Target: BrnT family toxin

Target sequence: MKVETTLYGIRFEWDSEKAATNLRKHGVSFEIAREAFFDPFVRVVEASGENEARDALIGMTREGRLLFVVHIEHTDEIFRLISARPATVAERRLYEDG

Starting minibinder: MEEIRVEGIYIGLEKVGGKYYFIVEVNDGEIYFSAILRISRELYREARLAIRMIKALPEELKEAHAKVLIKQVFKRVEEAQ

Predicted structure:
Amino acid sequence: MKVETTLYGIRFEWDSEKAATNLRKHGVSFEIAREAFFDPFVRVVEASGENEARDALIGMTREGRLLFVVHIEHTDEIFRLISARPATVAERRLYEDG
Amino acid sequence: MEEIRVEGIYIGLEKVGGKYYFIVEVNDGEIYFSAILRISRELYREARLAIRMIKALPEELKEAHAKVLIKQVFKRVEEAQ
Repeated sequence: MKVETTLYGIRFEWDSEKAATNLRKHGVSFEIAREAFFDPFVRVVEASGENEARDALIGMTREGRLLFVVHIEHTDEIFRLISARPATVAERRLYEDG
Repeated sequence: MEEIRVEGIYIGLEKVGGKYYFIVEVNDGEIYFSAILRISRELYREARLAIRMIKALPEELKEAHAKVLIKQVFKRVEEAQ
């Protein structure tokens, strides 16, 4: 089931079942993951694997959680969230060093 | 092309001939500053996202976030040298 939401007028969407799995697996809701997009220190990393449409970002939530968020940007300015989890030590160092 | 203007700050991005540029002008009554920085593709993508998000923020938050973006870009360019 597709969920469509906005934060500050920016459109986000996700599959509700994937969001539930992500919350159980990683302890991160997609509602919270949207906040990482608004981090002025956000880092954008190229997604690995077979799907060239996917991107990832490393960004801080308002509560101070540093997240790694895999997403797809549609041409009509909608962000589809695929996964979100706490950043690893290596990802935090990338975020802090750059 | 992404750009934003807020409280005496202008930030713009350009892509010309496969090269990426960050354009900044600040005129806040105390400081005048203008620069064009050649930046990496990665930094361009990060700045583009940041500008789009700044545009969406409540007006009272835009200036502070724009200043952070400028500082971050200058830091990243200096580190790349």

All structures and effects here come from comparing computed models of the complex, not from measurements.

## Variant 1: Gln72→Arg

What does Gln72→Arg do in the binder's second helix?

Result: Predicted binding is improved. Gln72 rests against target Phe41. Arginine keeps that contact and hydrogen-bonds to the backbone of target Pro40 and Val42, which apparently outweighs sitting near the target's positive Arg43. This variant becomes the template, the design that further substitutions build on.

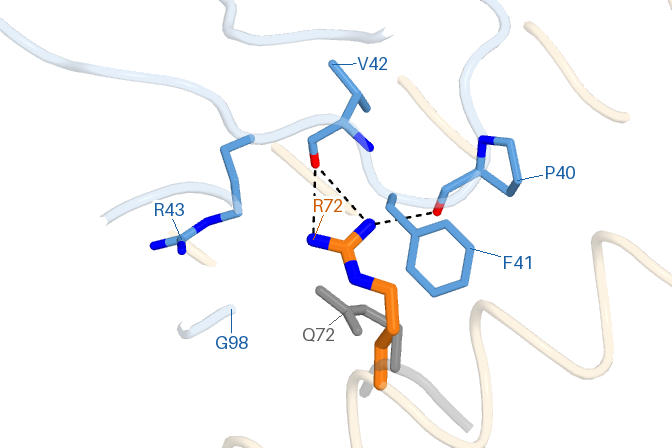
Gln72→Arg, with the old side chain in gray, the new in orange, and target residues including Pro40, Phe41, Val42 and Arg43 in blue. Dashes in these pictures mark polar contacts in a single prediction; only those that persist from model to model count as bonds in the text.

## Variant 2: Positions 45, 46, 57 and 65

How do Arg45→Tyr, Glu46→Asp, Leu57→Phe and His65→Leu fare together?

Result: The variant ranks far lower. In the template, binder Arg45 and Glu46 form salt bridges, Leu57 touches target Tyr8 and Phe38, and binder His65 meets target Pro40. The altered binder cannot be placed reliably, so no single substitution can be blamed.

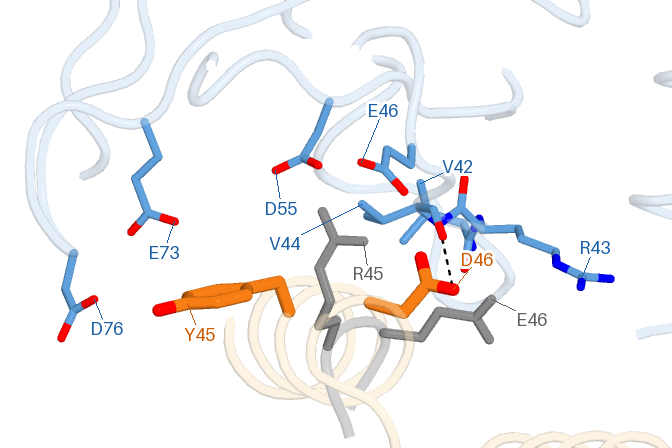
Glu46→Asp and Arg45→Tyr, with target Arg43, Val44, Glu46 and Asp55.

## Variant 3: Positions 12, 45, 68 and 79

What follows from combining Gly12→Ala, Arg45→Lys, Val68→Ile and Glu79→Lys?

Result: Predicted binding is greatly improved, and this becomes the template. Lys79 gains a hydrogen bond to the backbone of target Asp97, and Ile68 sets a larger side chain against target Pro40 and Phe41. Lys45 retains only the salt bridge to target Asp55, while Ala12, in a binder strand, makes no lasting contact. The credit cannot be divided among them.

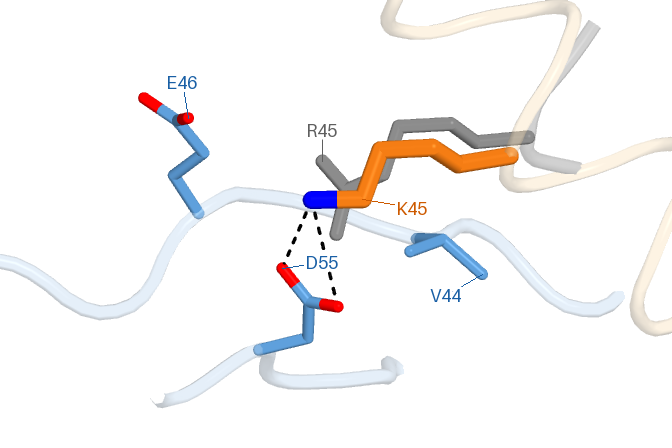
Arg45→Lys, with target Val44, Glu46 and Asp55.

## Variant 4: Met53→Leu

How does the first helix respond to Met53→Leu?

Result: The substitution is predicted to weaken binding. Methionine reaches target Ile10, Phe37, Phe38 and Phe79, whereas leucine touches only target Tyr8 and Phe38. A long, flexible chain probably fits this hydrophobic patch better than a branched one.

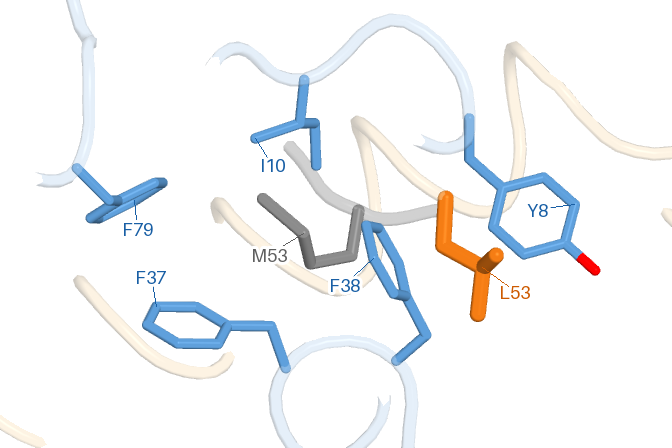
Met53→Leu, with target Tyr8, Ile10, Phe37, Phe38 and Phe79.

## Variant 5: Leu57→Val

What about Leu57→Val, in the loop between the binder's helices?

Result: Predicted binding is sharply reduced. Leucine lies against target Tyr8 and Phe38, but valine holds no consistent contact. It is likely too short to reach those rings.

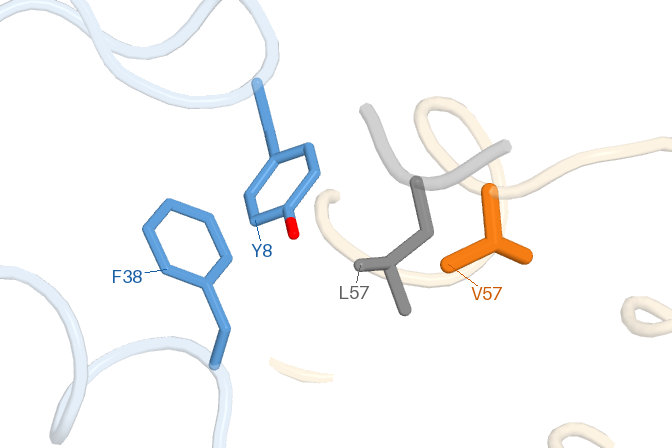
Leu57→Val, with target Tyr8 and Phe38.

## Variant 6: Ala50→Lys

What happens when Ala50→Lys adds a charge to the first helix?

Result: The variant ranks higher and becomes the template. Alanine has no regular partner, while lysine lies along target Val42 and hydrogen-bonds to the backbone of target Pro40 and Val42. Its amino group plausibly suits this loop's exposed carbonyls. Binder Arg72 meanwhile moves a backbone hydrogen bond from target Pro40 to Phe41 and no longer sits close to target Arg43.

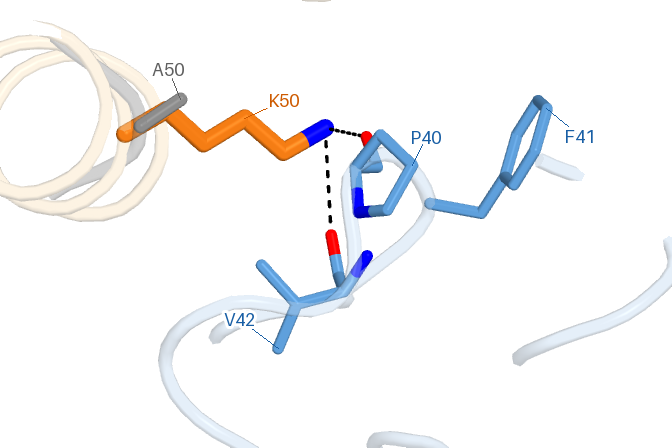
Ala50→Lys, with target Pro40, Phe41 and Val42.

## Variant 7: Glu42→Gln

Does removing a first-helix charge with Glu42→Gln matter?

Result: Predicted binding is essentially unchanged, and the template stays. Contact with target Val45 gives way to a hydrogen bond to the backbone of target Val44, apparently an even trade.

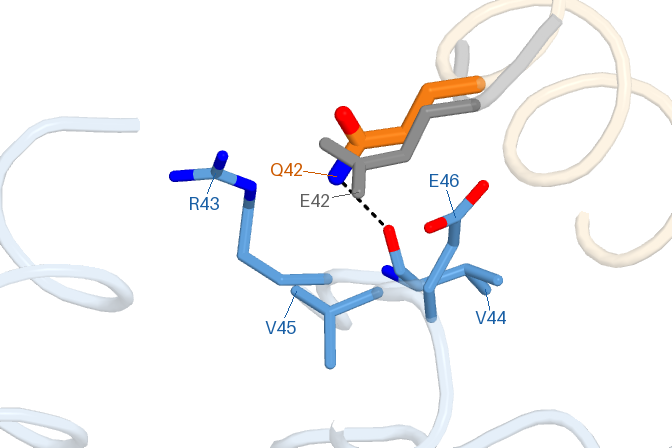
Glu42→Gln, with target Val44 and Val45.

## Variant 8: His65→Leu

What does His65→Leu do alone in the second helix?

Result: It is predicted to destabilize the complex strongly. Both side chains touch target Pro40, so the local contacts do not explain the drop. Histidine's flat ring may fit the proline better, and binder Leu49 also loses target Val44.

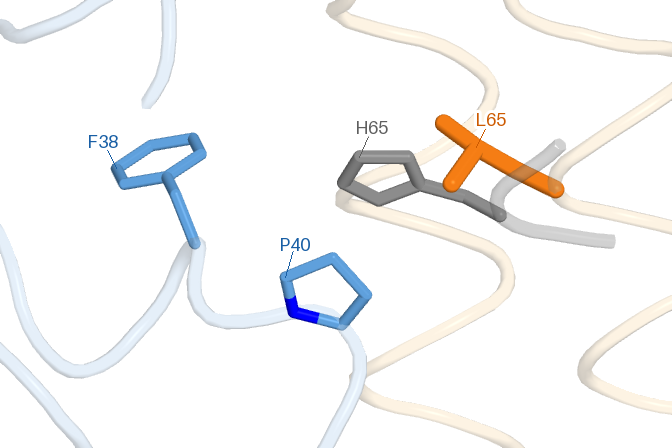
His65→Leu, with target Phe38 and Pro40.

## Variant 9: Positions 48, 49, 72 and 75

Where do Arg48→His, Leu49→Tyr, Arg72→Trp and Lys75→Ile leave the design?

Result: It ranks far below the template. His48 loses the salt bridge to target Glu73, and Ile75 the hydrogen bond to target Asp97. Trp72 leans on target Phe41 without arginine's backbone hydrogen bonds. Although Tyr49 gains a bond to the backbone of target Phe37, the combined polar losses may outweigh it.

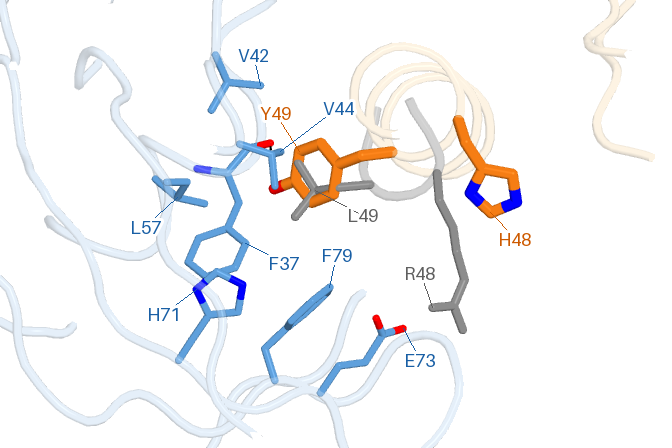
Leu49→Tyr and Arg48→His, with target Phe37, Val44, Glu73 and Phe79.

## Variant 10: Arg41→Gln

What is the effect of Arg41→Gln in the first helix?

Result: It is predicted to be neutral and is not kept. Arginine forms a salt bridge with target Glu46, while glutamine finds no stable partner. That bridge seems dispensable, perhaps because water competes well for exposed charges.

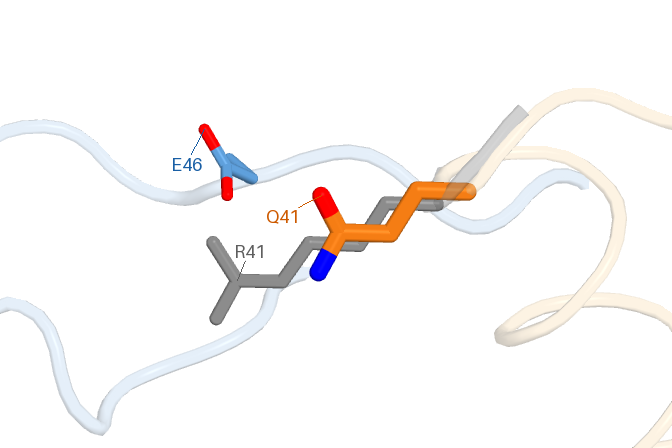
Arg41→Gln, with target Glu46.

## Variant 11: Glu46→Lys

What if Glu46→Lys reverses a charge on the binder's first helix?

Result: Predicted binding is greatly reduced. Glutamate lies against target Arg43 and Val44 and hydrogen-bonds to the latter's backbone. Lysine keeps only the packing with target Val44, and binder Lys50 loses its bonds to target Pro40 and Val42, turning to target Asp39. Lysine's charged tip cannot accept a hydrogen bond and is probably unwelcome near target Arg43.

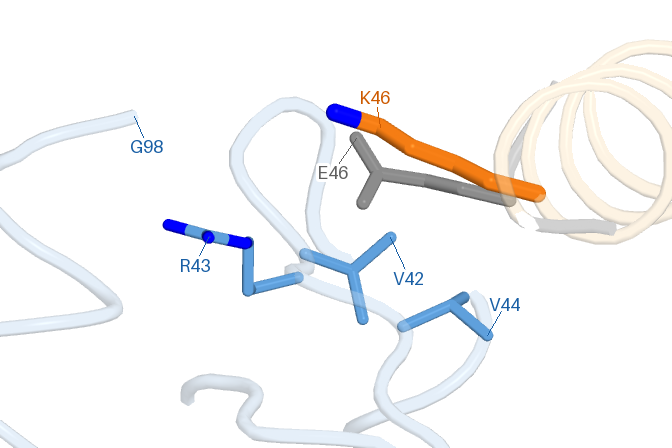
Glu46→Lys, with target Val42, Arg43 and Val44.

## Variant 12: Positions 49, 56, 57 and 79

How does the binder take Leu49→Tyr, Ala56→Leu, Leu57→Ser and Lys79→Pro?

Result: The set is predicted to be highly deleterious. Tyr49 adds a hydrogen bond to target His71, and Leu56 exchanges target Ile10 for Phe38. Binder Ser57 and Pro79 make no sustained contact, and proline may disturb the helix end. Losing position 57's hold on target Tyr8 and Phe38 echoes variant 5, though it is not isolated here.

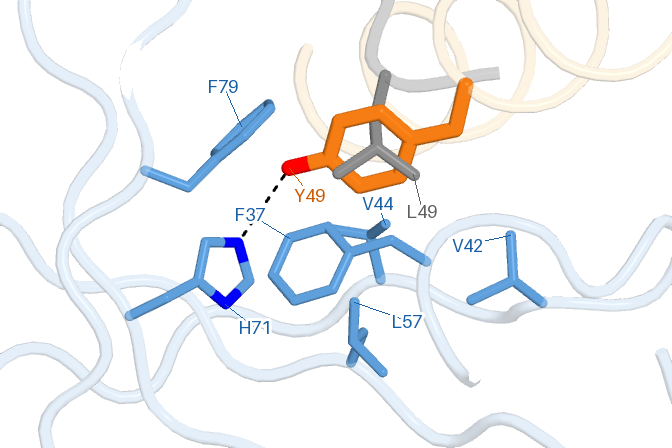
Leu49→Tyr, with target Phe37, Val44, His71 and Phe79.

## Variant 13: Ile68→Leu

Does swapping isomers with Ile68→Leu in the second helix make a difference?

Result: It is predicted to weaken binding substantially. Isoleucine covers target Pro40 and Phe41, but leucine touches only Phe41. The two are the same size, so the placement of the branch probably matters for fitting this loop.

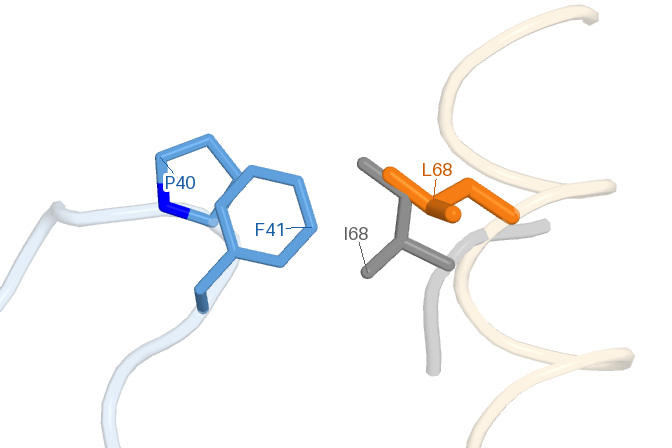
Ile68→Leu, with target Pro40 and Phe41.

## Variant 14: Positions 30, 53, 65 and 76

What comes of Glu30→Asp, Met53→Phe, His65→Arg and Arg76→Lys?

Result: The variant ranks much lower. Phe53 meets target Phe38 and Pro40 but gives up target Ile10, Phe37 and Phe79. Arg65 still touches target Pro40, Lys76 still bonds to target Gly98, and binder position 30 remains unengaged. Poorer packing at 53 is a plausible contributor, but so is replacing His65.

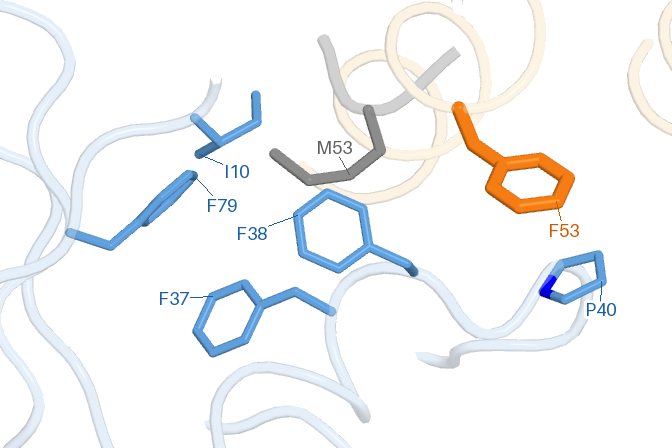
Met53→Phe, with target Ile10, Phe37, Phe38, Pro40 and Phe79.

## Variant 15: Lys45→Asn

How does Lys45→Asn play out in the first helix?

Result: Predicted binding is about the same, and the template keeps lysine. Asparagine loses the salt bridges to target Glu46 and Asp55 without replacing them, again suggesting that this acidic patch contributes little.

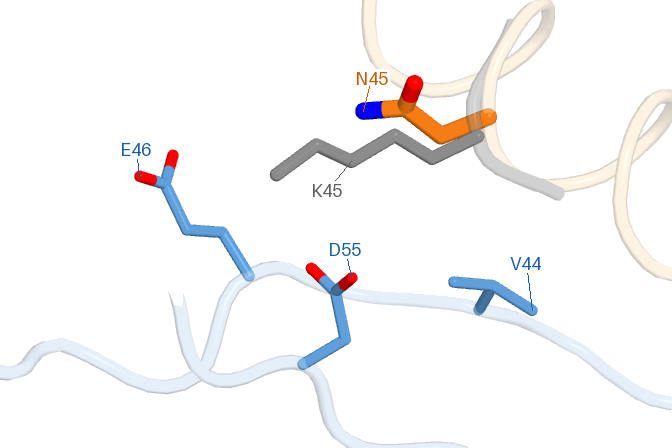
Lys45→Asn, with target Val44, Glu46 and Asp55.

## Variant 16: Positions 41, 50, 76 and 79

What do Arg41→Lys, Lys50→Ile, Arg76→Glu and Lys79→Arg do jointly?

Result: They are predicted to destabilize the complex markedly. Glu76 gains a salt bridge to target Arg43, while Arg79 brings a like charge near that residue and bonds to the backbone of target Asp97 and Gly98. Binder Lys41 disengages. Ile50 still touches target Val42 but cannot make lysine's hydrogen bonds, a possible cost given variant 6.

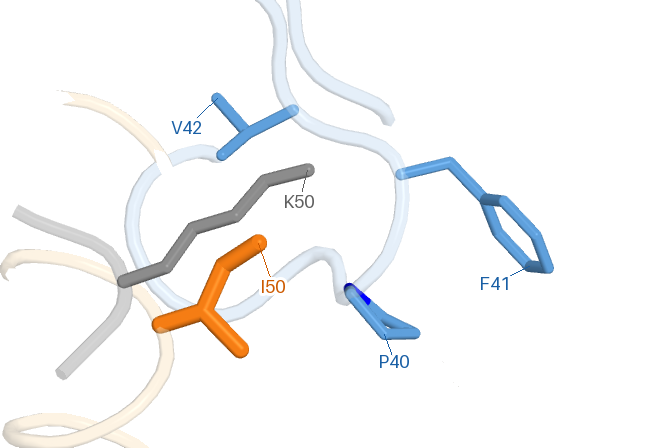
Lys50→Ile, with target Pro40, Phe41 and Val42.

## Variant 17: Lys75→Ala

What if Lys75→Ala trims a side chain on the second helix?

Result: The substitution is predicted to be neutral and is not adopted. The hydrogen bond to the backbone of target Asp97 disappears. It may be worth little, or be offset as binder Arg72 rearranges to bond with target Gly98.

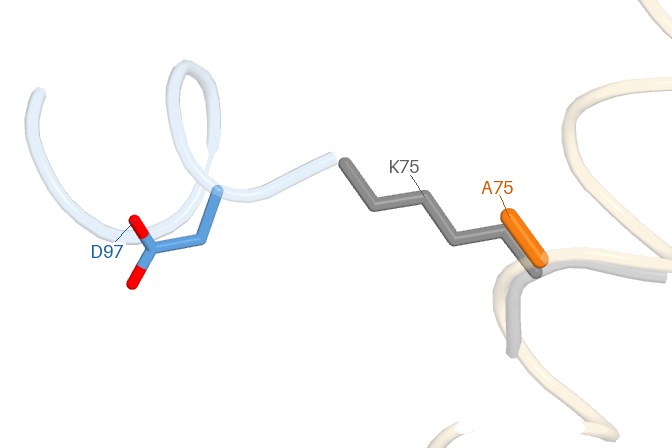
Lys75→Ala, with target Asp97.

## Variant 18: Lys45→Arg

What happens when Lys45→Arg restores the starting residue?

Result: Predicted binding is effectively unchanged, so the template stands. Arginine keeps the salt bridge to target Asp55 and touches target Glu46 without bridging to it. This suggests that variant 3 owed its gain to its other substitutions.

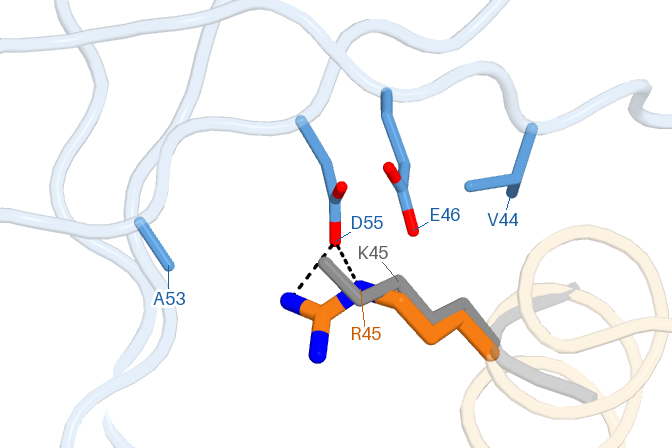
Lys45→Arg, with target Val44, Glu46 and Asp55.

## Variant 19: Leu49→Tyr

How does Leu49→Tyr fare by itself in the first helix?

Result: The variant ranks lower. Both residues contact target Phe37, Val44 and Phe79, leaving no obvious explanation. Tyrosine's bulk and polar hydroxyl may suit this hydrophobic surface less well.

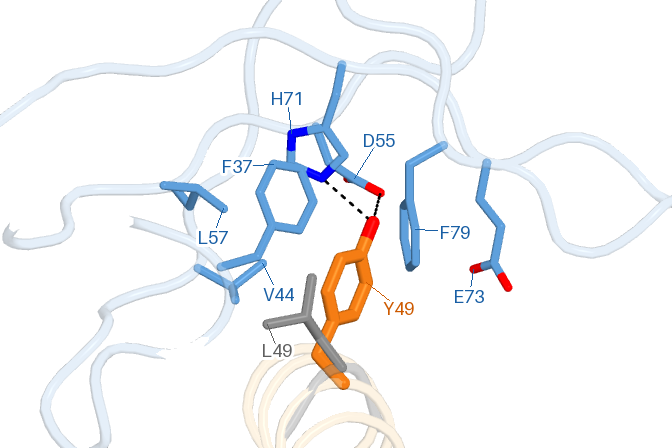
Leu49→Tyr, with target Phe37, Val44 and Phe79.

## What this target wants

The best design is variant 6, which ranks far above the start and has a confidently predicted interface. It carries Gly12→Ala, Arg45→Lys, Ala50→Lys, Val68→Ile, Gln72→Arg and Glu79→Lys.

Final sequence: MEEIRVEGIYIALEKVGGKYYFIVEVNDGEIYFSAILRISRELYKEARLKIRMIKALPEELKEAHAKILIKRVFKRVEKAQ

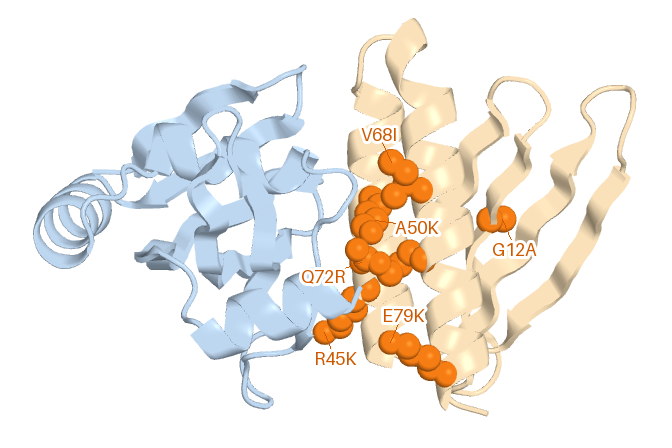
The final complex, with the target in pale blue, the binder in pale orange and the substituted side chains as orange spheres.

The predictions favor closely fitted hydrophobic side chains on the target's aromatic patch of Tyr8, Phe37, Phe38 and Phe79: leucine at binder position 49, methionine at 53 and leucine at 57. Against target Pro40, they prefer binder His65 and Ile68, the latter also covering target Phe41.

They also favor polar side chains that reach the target's backbone from Pro40 to Val44, with binder Lys50 and Arg72 as long hydrogen-bond donors and binder Glu46 as an acceptor. The charges at binder positions 41, 42, 45 and 75 each appear dispensable when removed singly.

The changes to avoid, by these predictions, are a positive charge at binder position 46, tyrosine at 49, a shorter side chain at 57, and leucine at 53, 65 or 68. Where the binder packs against this target, side-chain shape appears to matter as well as hydrophobicity.